The binder covers a patch of the target where a glutamate-rich helix runs beside a β-strand, with a loop close by. The target is a UspA domain-containing protein from Thermodesulfobium, or possibly one domain of it, and the binder is a 64-residue minibinder.

Target sequence: MARKKNVFVVLKDTKQNQAKLIKETRNYVATNNIEKVYLLKIIDRSEDLGVFNPEAEEIIVTRAESEISKFMNELGQIDCQVEGIVKIGSYHDRIEELAKKFDPEAIIVQSSKLSGIKRIFLGNTASDVINNAHCPVIVVGS

Starting binder sequence: MSERARLLIRFYERAADEASEEGDYRVFRFRRVDPDGRVFFKRLMVDDEGDLYISFWFPEEEER

In silico complex, binder last:
């Protein structure tokens, strides 16, 4: 049975203008007859210095949910299902894990830096996604 | 089951609207309202190592 035709959209930094990412998401959905968009927020957190605290983790998760909800609202009406996903861990591991599960048509990511240091971020985060992806990766400028 | 998982499960058992088990996951479900007043549903899953898988979506609107 064929899976729903879907795309991943990776949200990285809420302080960046997301207008280009929203526009590309709408365009890709319309152009490729996408049935479902997964909005991914991956929290790349270093090991805590103290004792694990579920309440502190819930605060981080709730903030990520709010970021996705705002993106969903700005994305507005599109002719497909939209689902938000929050994961904690490395971008590489979590995106690979989710891609195996959902088999997306493409992964849309936003560059988090300008031309001066874009190679570093593109090399570390986007490069890890590109190098291990079994589907096209679309990089949207900031 | 890790201690991280036990702490997360204990916390979410108090916070969630519903709790269940699906395979190796403990599953927690929430009905939430966003700042614009829209209802959305959240599903939070905890595995034995304390990894979280959180998804949420808006319900489909009824045709009028």
């Amino acid at each position: 049975m064929a899976r729903k035709k879907n795309v991943f959209v990776v949200l990285k930094d809420t302080k960046q203008n997301q207008a280009k990412l929203i526009k590309e998401t709408r365009n890709y959905v319309a152009t490729n007859n996408i049935e479902k968009v997964y909005l991914l927020k991956i929290i790349d957190r270093s090991e805590d210095l103290g004792v694990f605290n579920p309440e502190a983790e819930e605060i981080i998760v709730t903030r990520a949910e709010s970021e996705i909800s705002k993106f969903m609202n700005e994305l507005g009406q599109i002719d497909c299902q939209v689902e938000g996903i929050v994961k904690i861990g490395s971008y590489h591991d979590r995106i690979e894990e989710l891609a195996k599960k959902f088999d997306p048509e493409a992964i849309i990511v936003q560059s988090s830096k300008l031309s001066g240091i874009k190679r570093i971020f593109l090399g570390n985060t986007a490069s890890d996604v590109i190098n291990n992806a079994h589907c096209p990766v679309i990089v949207v400028g900031s | 089951m890790s201690e991280r998982a036990r702490l997360l499960i204990r916390f979410y058992e108090r916070a969630a609207d519903e709790a269940s088990e699906e395979g190796d996951y403990r599953v927690f479900r929430f009905r939430r309202v966003d700042p614009d007043g829209r209802v959305f549903f959240k599903r939070l899953m905890v595995d034995d190592e304390g990894d979280l898988y959180i998804s949420f979506w808006f319900p489909e609107e009824e045709e009028r």

Every structure and binding effect described here is computed, and none is measured.

At the start, the binder's fourth strand pairs with the target's strand at Gly84 and Val86. Its first helix rests on target Phe52, Pro54 and Glu58, and its third strand faces the target's helix around Glu65. Each round tests one substitution against the working design, the best so far, which changes only when a variant improves on it.

How would binding to the target shift if the binder took on Lys42→Leu? It would likely weaken. Lys42, on the third strand, forms salt bridges with target Glu58 and Glu65 and lies against the latter. With leucine, the binder finds no reliable placement on the target, so its contacts are uncertain. A plausible reason is that an uncharged hydrocarbon offers these carboxylates no partner.

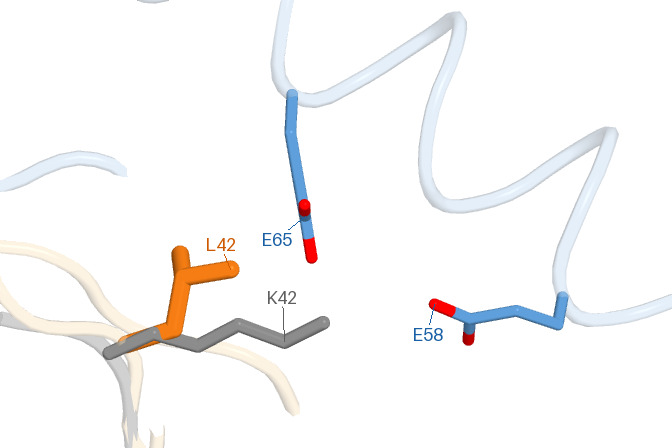
Lys42→Leu, laid onto the earlier pose near target Glu58 and Glu65, with the old side chain gray, the new one orange and target residues blue. The close-ups each come from a single predicted structure, whose polar contacts are dashed; the text counts only contacts that most of the models share.

Would you expect Arg43→Thr to help this binder engage the target? No, predicted engagement seems unaffected. Although it is next in sequence to Lys42, neither arginine nor threonine holds a lasting contact here. Neighbors on a strand point in opposite directions, so they can have very different roles.

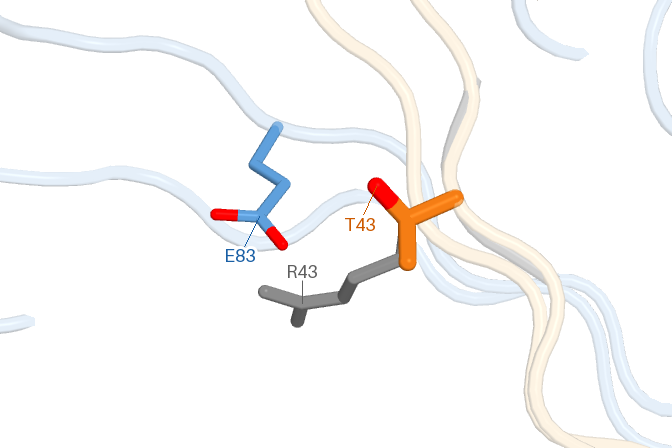
Arg43→Thr, shown with target Glu83.

If the Leu8→Lys variant were made, would it lose grip on the target? No, its modelled grip stays about the same. In the first helix, leucine's contact with target Phe52 gives way to a salt bridge from lysine to target Glu57. Binder Arg4 loses its own bridge to that glutamate, so the gain and losses may cancel.

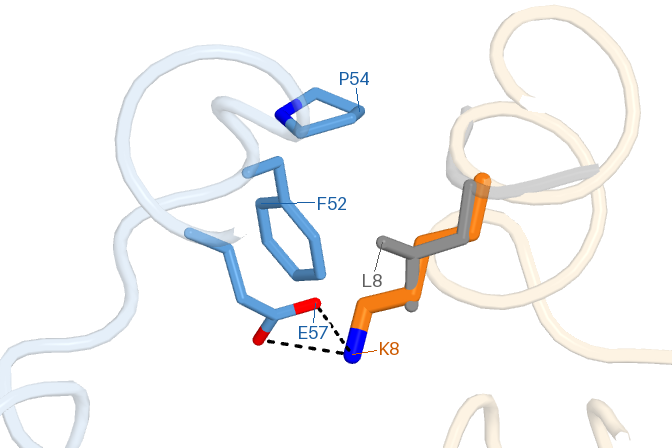
Leu8→Lys, shown with target Phe52, Pro54 and Glu57.

What would happen to binding if the binder took on Arg4→His? It would probably not shift. Histidine, in the same helix, still rests on target Phe52. It gives up the salt bridge to target Glu57 but also removes a positive charge near target Arg45, perhaps an even trade.

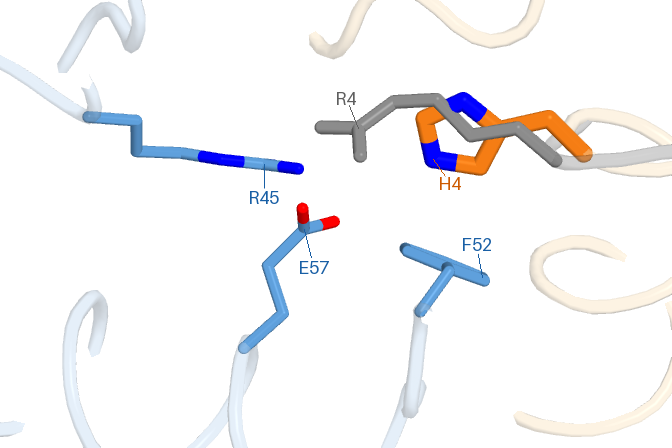
Arg4→His, shown with target Arg45, Phe52 and Glu57.

Would you expect Asp36→Ser to help the binder engage? Yes, it should help, by prediction. The aspartate, in a binder loop, hydrogen-bonds to target Asn73, which serine only grazes. Shedding a negative charge near an acidic surface might be useful, but the contacts do not explain the gain. Ser36 enters the working design.

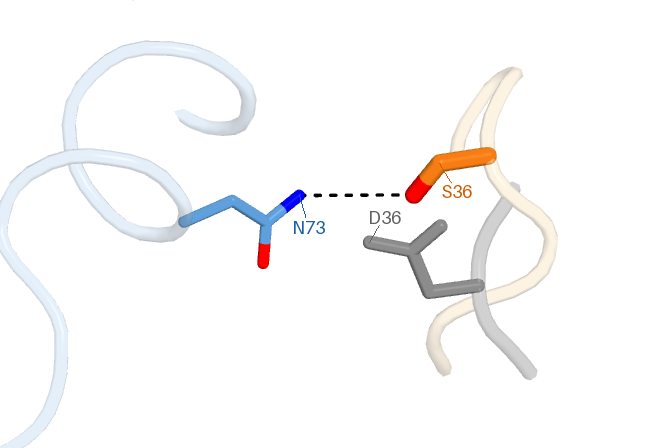
Asp36→Ser, shown with target Asn73.

If the Phe58→Tyr variant were made, would it lose grip? No, its grip is predicted to tighten. This residue follows the fourth strand and lies against target Met72. Tyrosine keeps that contact and adds a hydrogen bond to target Ser69, so its hydroxyl seems well suited to a spot where polar and nonpolar groups meet.

Elsewhere, binder Leu52 gains a backbone hydrogen bond with target Ile88, while a few polar contacts disappear, including the Arg4 bridge to target Glu57. The working design now carries Ser36 and Tyr58.

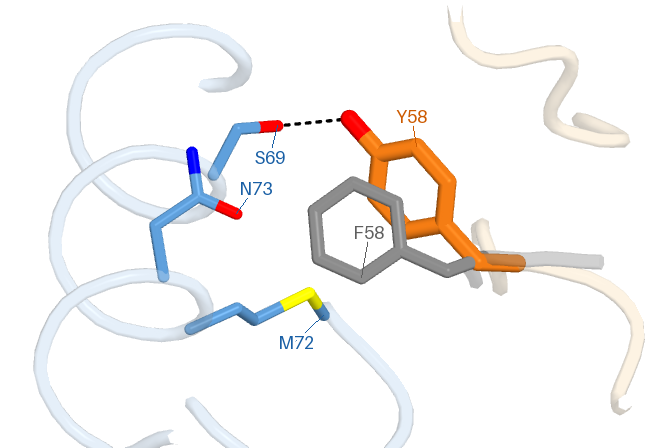
Phe58→Tyr, shown with target Ser69, Met72 and Asn73.

How would binding shift with Ile54→Asn? It would likely weaken a great deal. Ile54, on the pairing strand, nestles against target Val61 and Val86. Asparagine keeps the backbone bond to Val86 and hydrogen-bonds to target Glu65, but loses the packing on the valines. Leu52 also loses its backbone bond with target Ile88. The new polar contact appears to be a poor exchange for covering a hydrophobic patch.

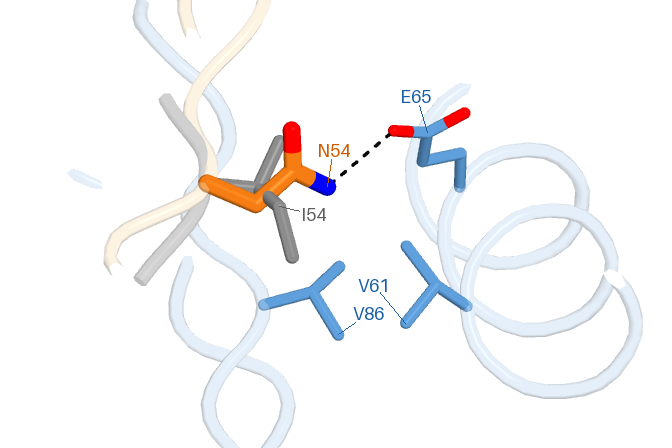
Ile54→Asn, shown with target Val61, Glu65 and Val86.

Would you expect Lys42→Asn to help engagement? No, it should hinder it severely in the model. The salt bridges to target Glu58 and Glu65 vanish, and the binder adopts a different pose in which asparagine merely brushes target Ser69. Taken with the leucine result, this suggests that the site needs positive charge and reach, and that polarity alone falls short.

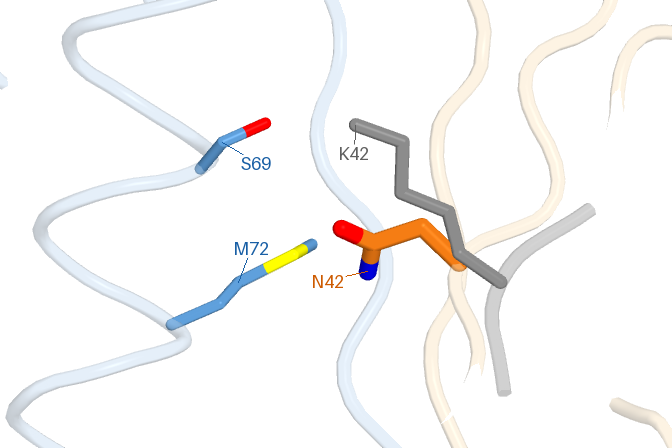
Lys42→Asn, with the old binder laid onto the new pose, near target Ser69 and Met72.

Would a Tyr12→Asn variant lose grip on the target? Yes, its computed grip would loosen. From the first helix, tyrosine lies against target Glu58 and hydrogen-bonds to it. Asparagine makes no lasting contact, probably because it is too short, and nearby Leu8 comes away from target Pro54 and Glu57.

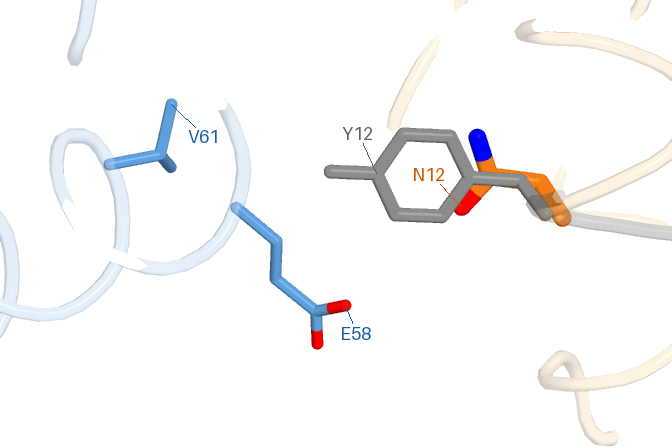
Tyr12→Asn, shown with target Glu58 and Val61.

How would binding respond to Ile54→Phe? It would likely be far weaker. The pose shifts, and the new ring leaves target Val61 and Val86 for Glu65, Ile68, Met72 and Gly84, the site that binder Phe56 normally fills. Its backbone now pairs with Gly84, so the strand has slipped out of register. The valine patch seems to select for shape as well as hydrophobicity.

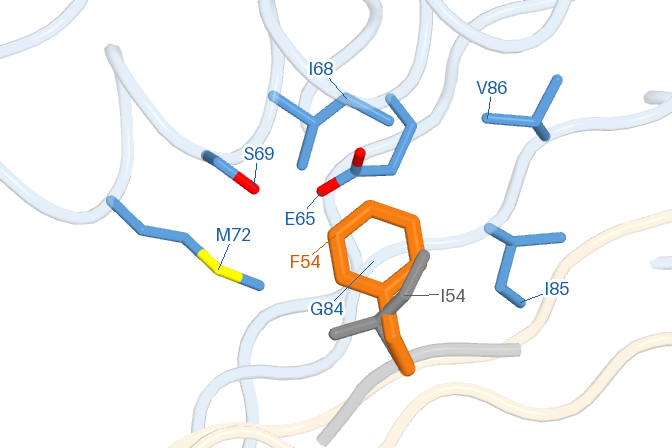
Ile54→Phe, with the old binder laid onto the new pose, near target Glu65, Ile68, Met72, Gly84 and Val86.

Would you expect Phe56→Met to help the binder engage? No, engagement looks about the same in the prediction. Methionine keeps phenylalanine's contacts with target Glu65, Ile68 and Gly84, including the backbone bond, and touches Ser69 in place of Met72. A flexible nonpolar chain can apparently stand in for the ring. The working design keeps Phe56.

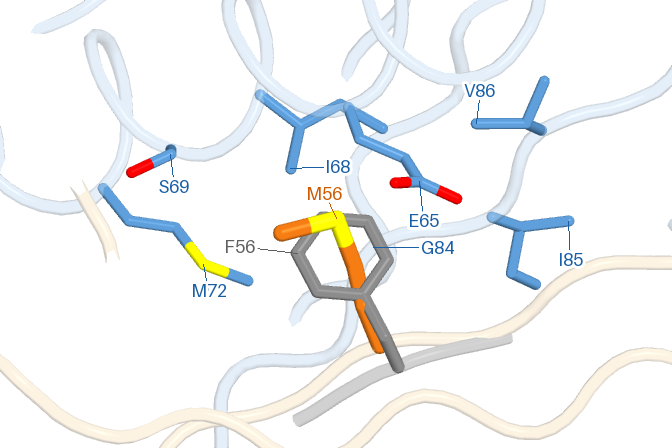
Phe56→Met, shown with target Glu65, Ile68, Ser69, Met72 and Gly84.

If the Tyr53→Asn variant were made, would it lose grip? Yes, its predicted grip would loosen sharply. Tyr53, on the pairing strand, lies along target Lys87 and hydrogen-bonds to target Arg94. Asparagine still touches Lys87 and hydrogen-bonds to it, but no longer reaches Arg94. Binder Asp51 and Leu52 also lose contacts with target Gly89 and Ile88, hinting that the large ring steadies this end of the strand.

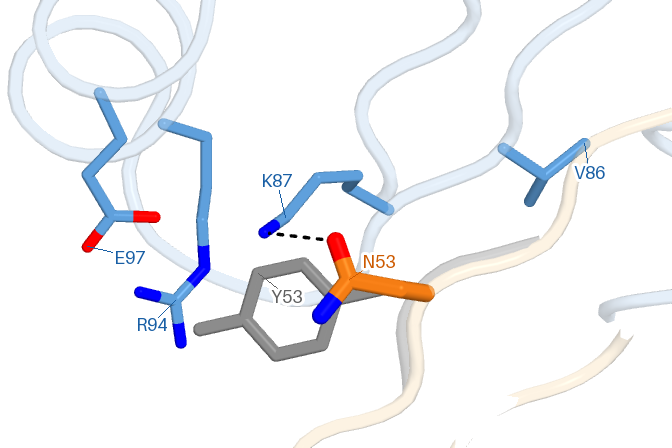
Tyr53→Asn, shown with target Val86, Lys87, Arg94 and Glu97.

How would binding shift if the binder took on Ile54→Pro? It would likely weaken greatly. Proline still touches target Val61 and Val86 and retains a backbone bond with Val86, but Leu52 loses its hold on target Ile88. Proline has no backbone NH and fits poorly in strands, so it may disturb the pairing around it.

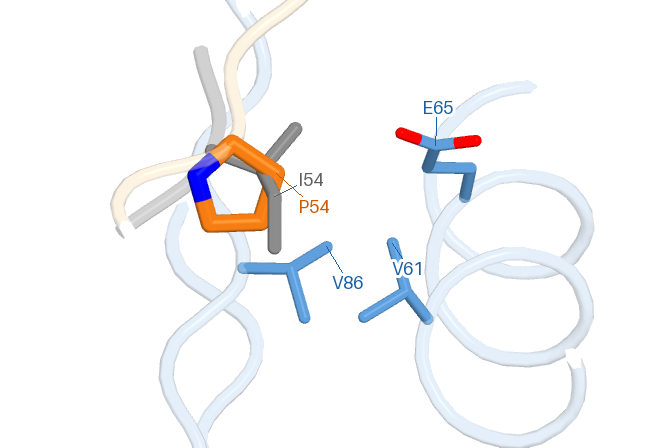
Ile54→Pro, shown with target Val61, Glu65 and Val86.

Would you expect Lys42→Arg to help engagement? Yes, the prediction is that it should. Arginine preserves the salt bridges to target Glu58 and Glu65, and its broad guanidinium group may span them more comfortably than lysine's amine. Binder Phe40 now settles against target Glu65 and Tyr58 against target Ser69, while Tyr12 packs less closely on target Glu58. Arg42 joins Ser36 and Tyr58 in the working design.

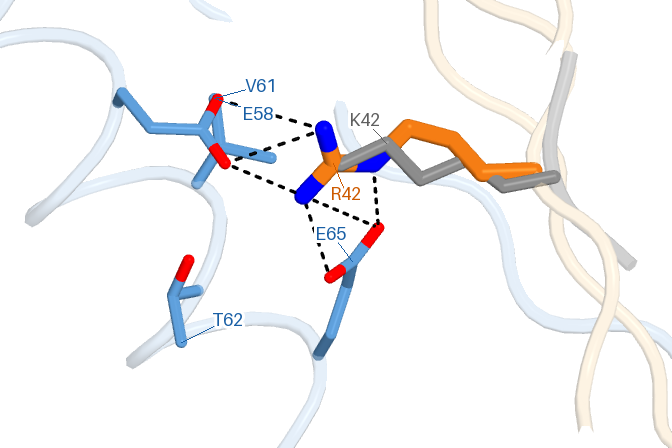
Lys42→Arg, shown with target Glu58, Val61, Thr62 and Glu65.

Would an Asp51→Arg variant lose grip on the target? Yes, its grip is expected to loosen. Near the start of the pairing strand, Asp51 forms salt bridges with target Arg45 and Lys87 and touches Gly89. Arginine loses these contacts and sits near the like charge of target Arg94, while the backbone bonds of Gly50 and Leu52 to the target are lost. This corner is basic, so it probably repels the charge that suits the acidic helix.

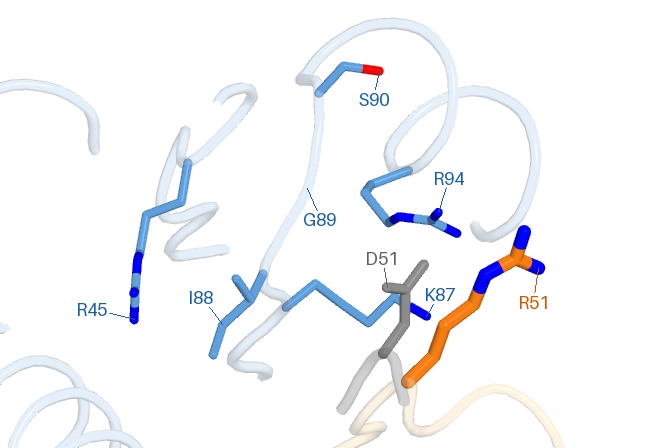
Asp51→Arg, shown with target Arg45, Lys87, Gly89 and Arg94.

What would Phe56→Asn do to binding? It would likely weaken it. The binder takes a different pose, where asparagine touches only target Met72, without the backbone bond to Gly84 or the packing on Glu65 and Ile68. Since methionine is tolerated here, the likely requirement is nonpolar bulk.

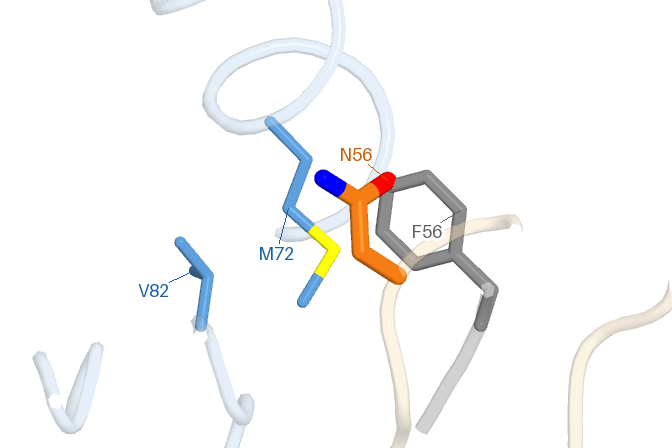
Phe56→Asn, with the old binder laid onto the new pose, near target Met72 and Val82.

Would you expect Phe40→Gln to help the binder engage? No, it should hinder modelled engagement. Phe40, on the third strand, rests against target Glu65, whereas glutamine hardly reaches target Ser69. Binder Arg32 also moves its salt bridge from target Glu58 to Glu65. A glutamate has a nonpolar stem, and the ring may cover it better than an amide can.

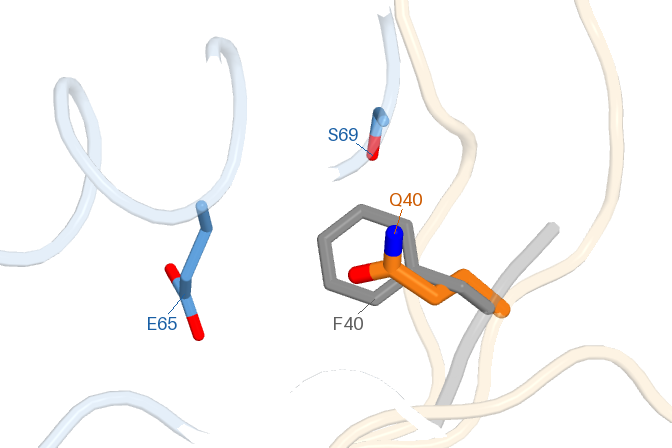
Phe40→Gln, shown with target Glu65 and Ser69.

If the Tyr58→Val variant were made, would it lose grip? Yes, its predicted grip would loosen. Tyrosine lies against target Ser69 and Met72 and hydrogen-bonds to the serine. Valine keeps no lasting contact, presumably for lack of reach, and Phe40 also comes off target Glu65.

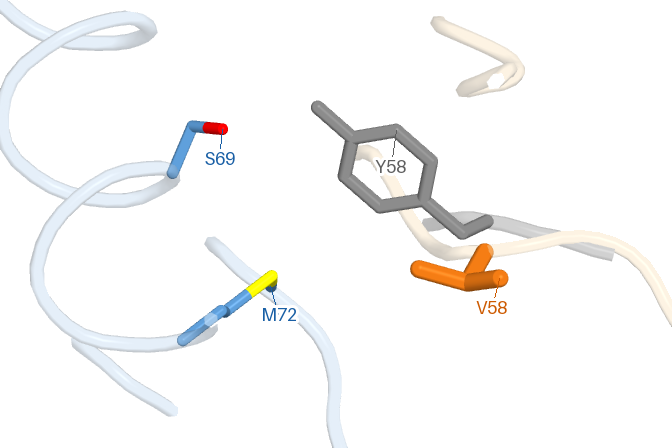
Tyr58→Val, shown with target Ser69 and Met72.

The best design overall carries Asp36→Ser, Lys42→Arg and Phe58→Tyr. It is predicted to bind far better than the starting design, and its interface is modelled with confidence.

Final binder sequence: MSERARLLIRFYERAADEASEEGDYRVFRFRRVDPSGRVFFRRLMVDDEGDLYISFWYPEEEER

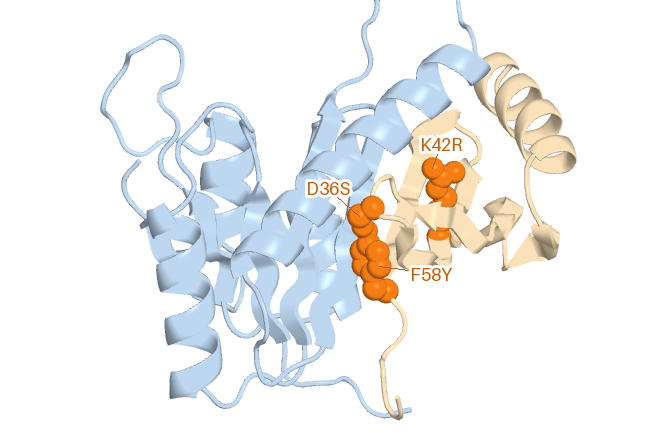
The whole final complex, with the target pale blue, the binder pale orange and the side chains that differ from the start as orange spheres.

For this target, the predictions favor a binder strand paired with target Gly84, Val86 and Ile88. Along it, they favor isoleucine at binder position 54 against target Val61 and Val86, and a bulky nonpolar residue, phenylalanine or methionine, at 56 against target Ile68. Aromatic rings suit the surrounding binder positions: Tyr53 along target Lys87, Tyr58 at target Ser69 and Met72, Tyr12 at target Glu58, and Phe40 at target Glu65.

Charge is best matched locally. Binder position 42 favors a long, positive side chain, preferably arginine, between target Glu58 and Glu65, while position 51 favors aspartate beside target Arg45 and Lys87. Serine is preferred to aspartate at binder position 36, and positions 4, 8 and 43 tolerate the substitutions tried.

The predictions argue against a neutral residue at binder position 42, a positive one at 51, and asparagine, phenylalanine or proline at 54. They also discourage trading the contacting rings for small or polar side chains.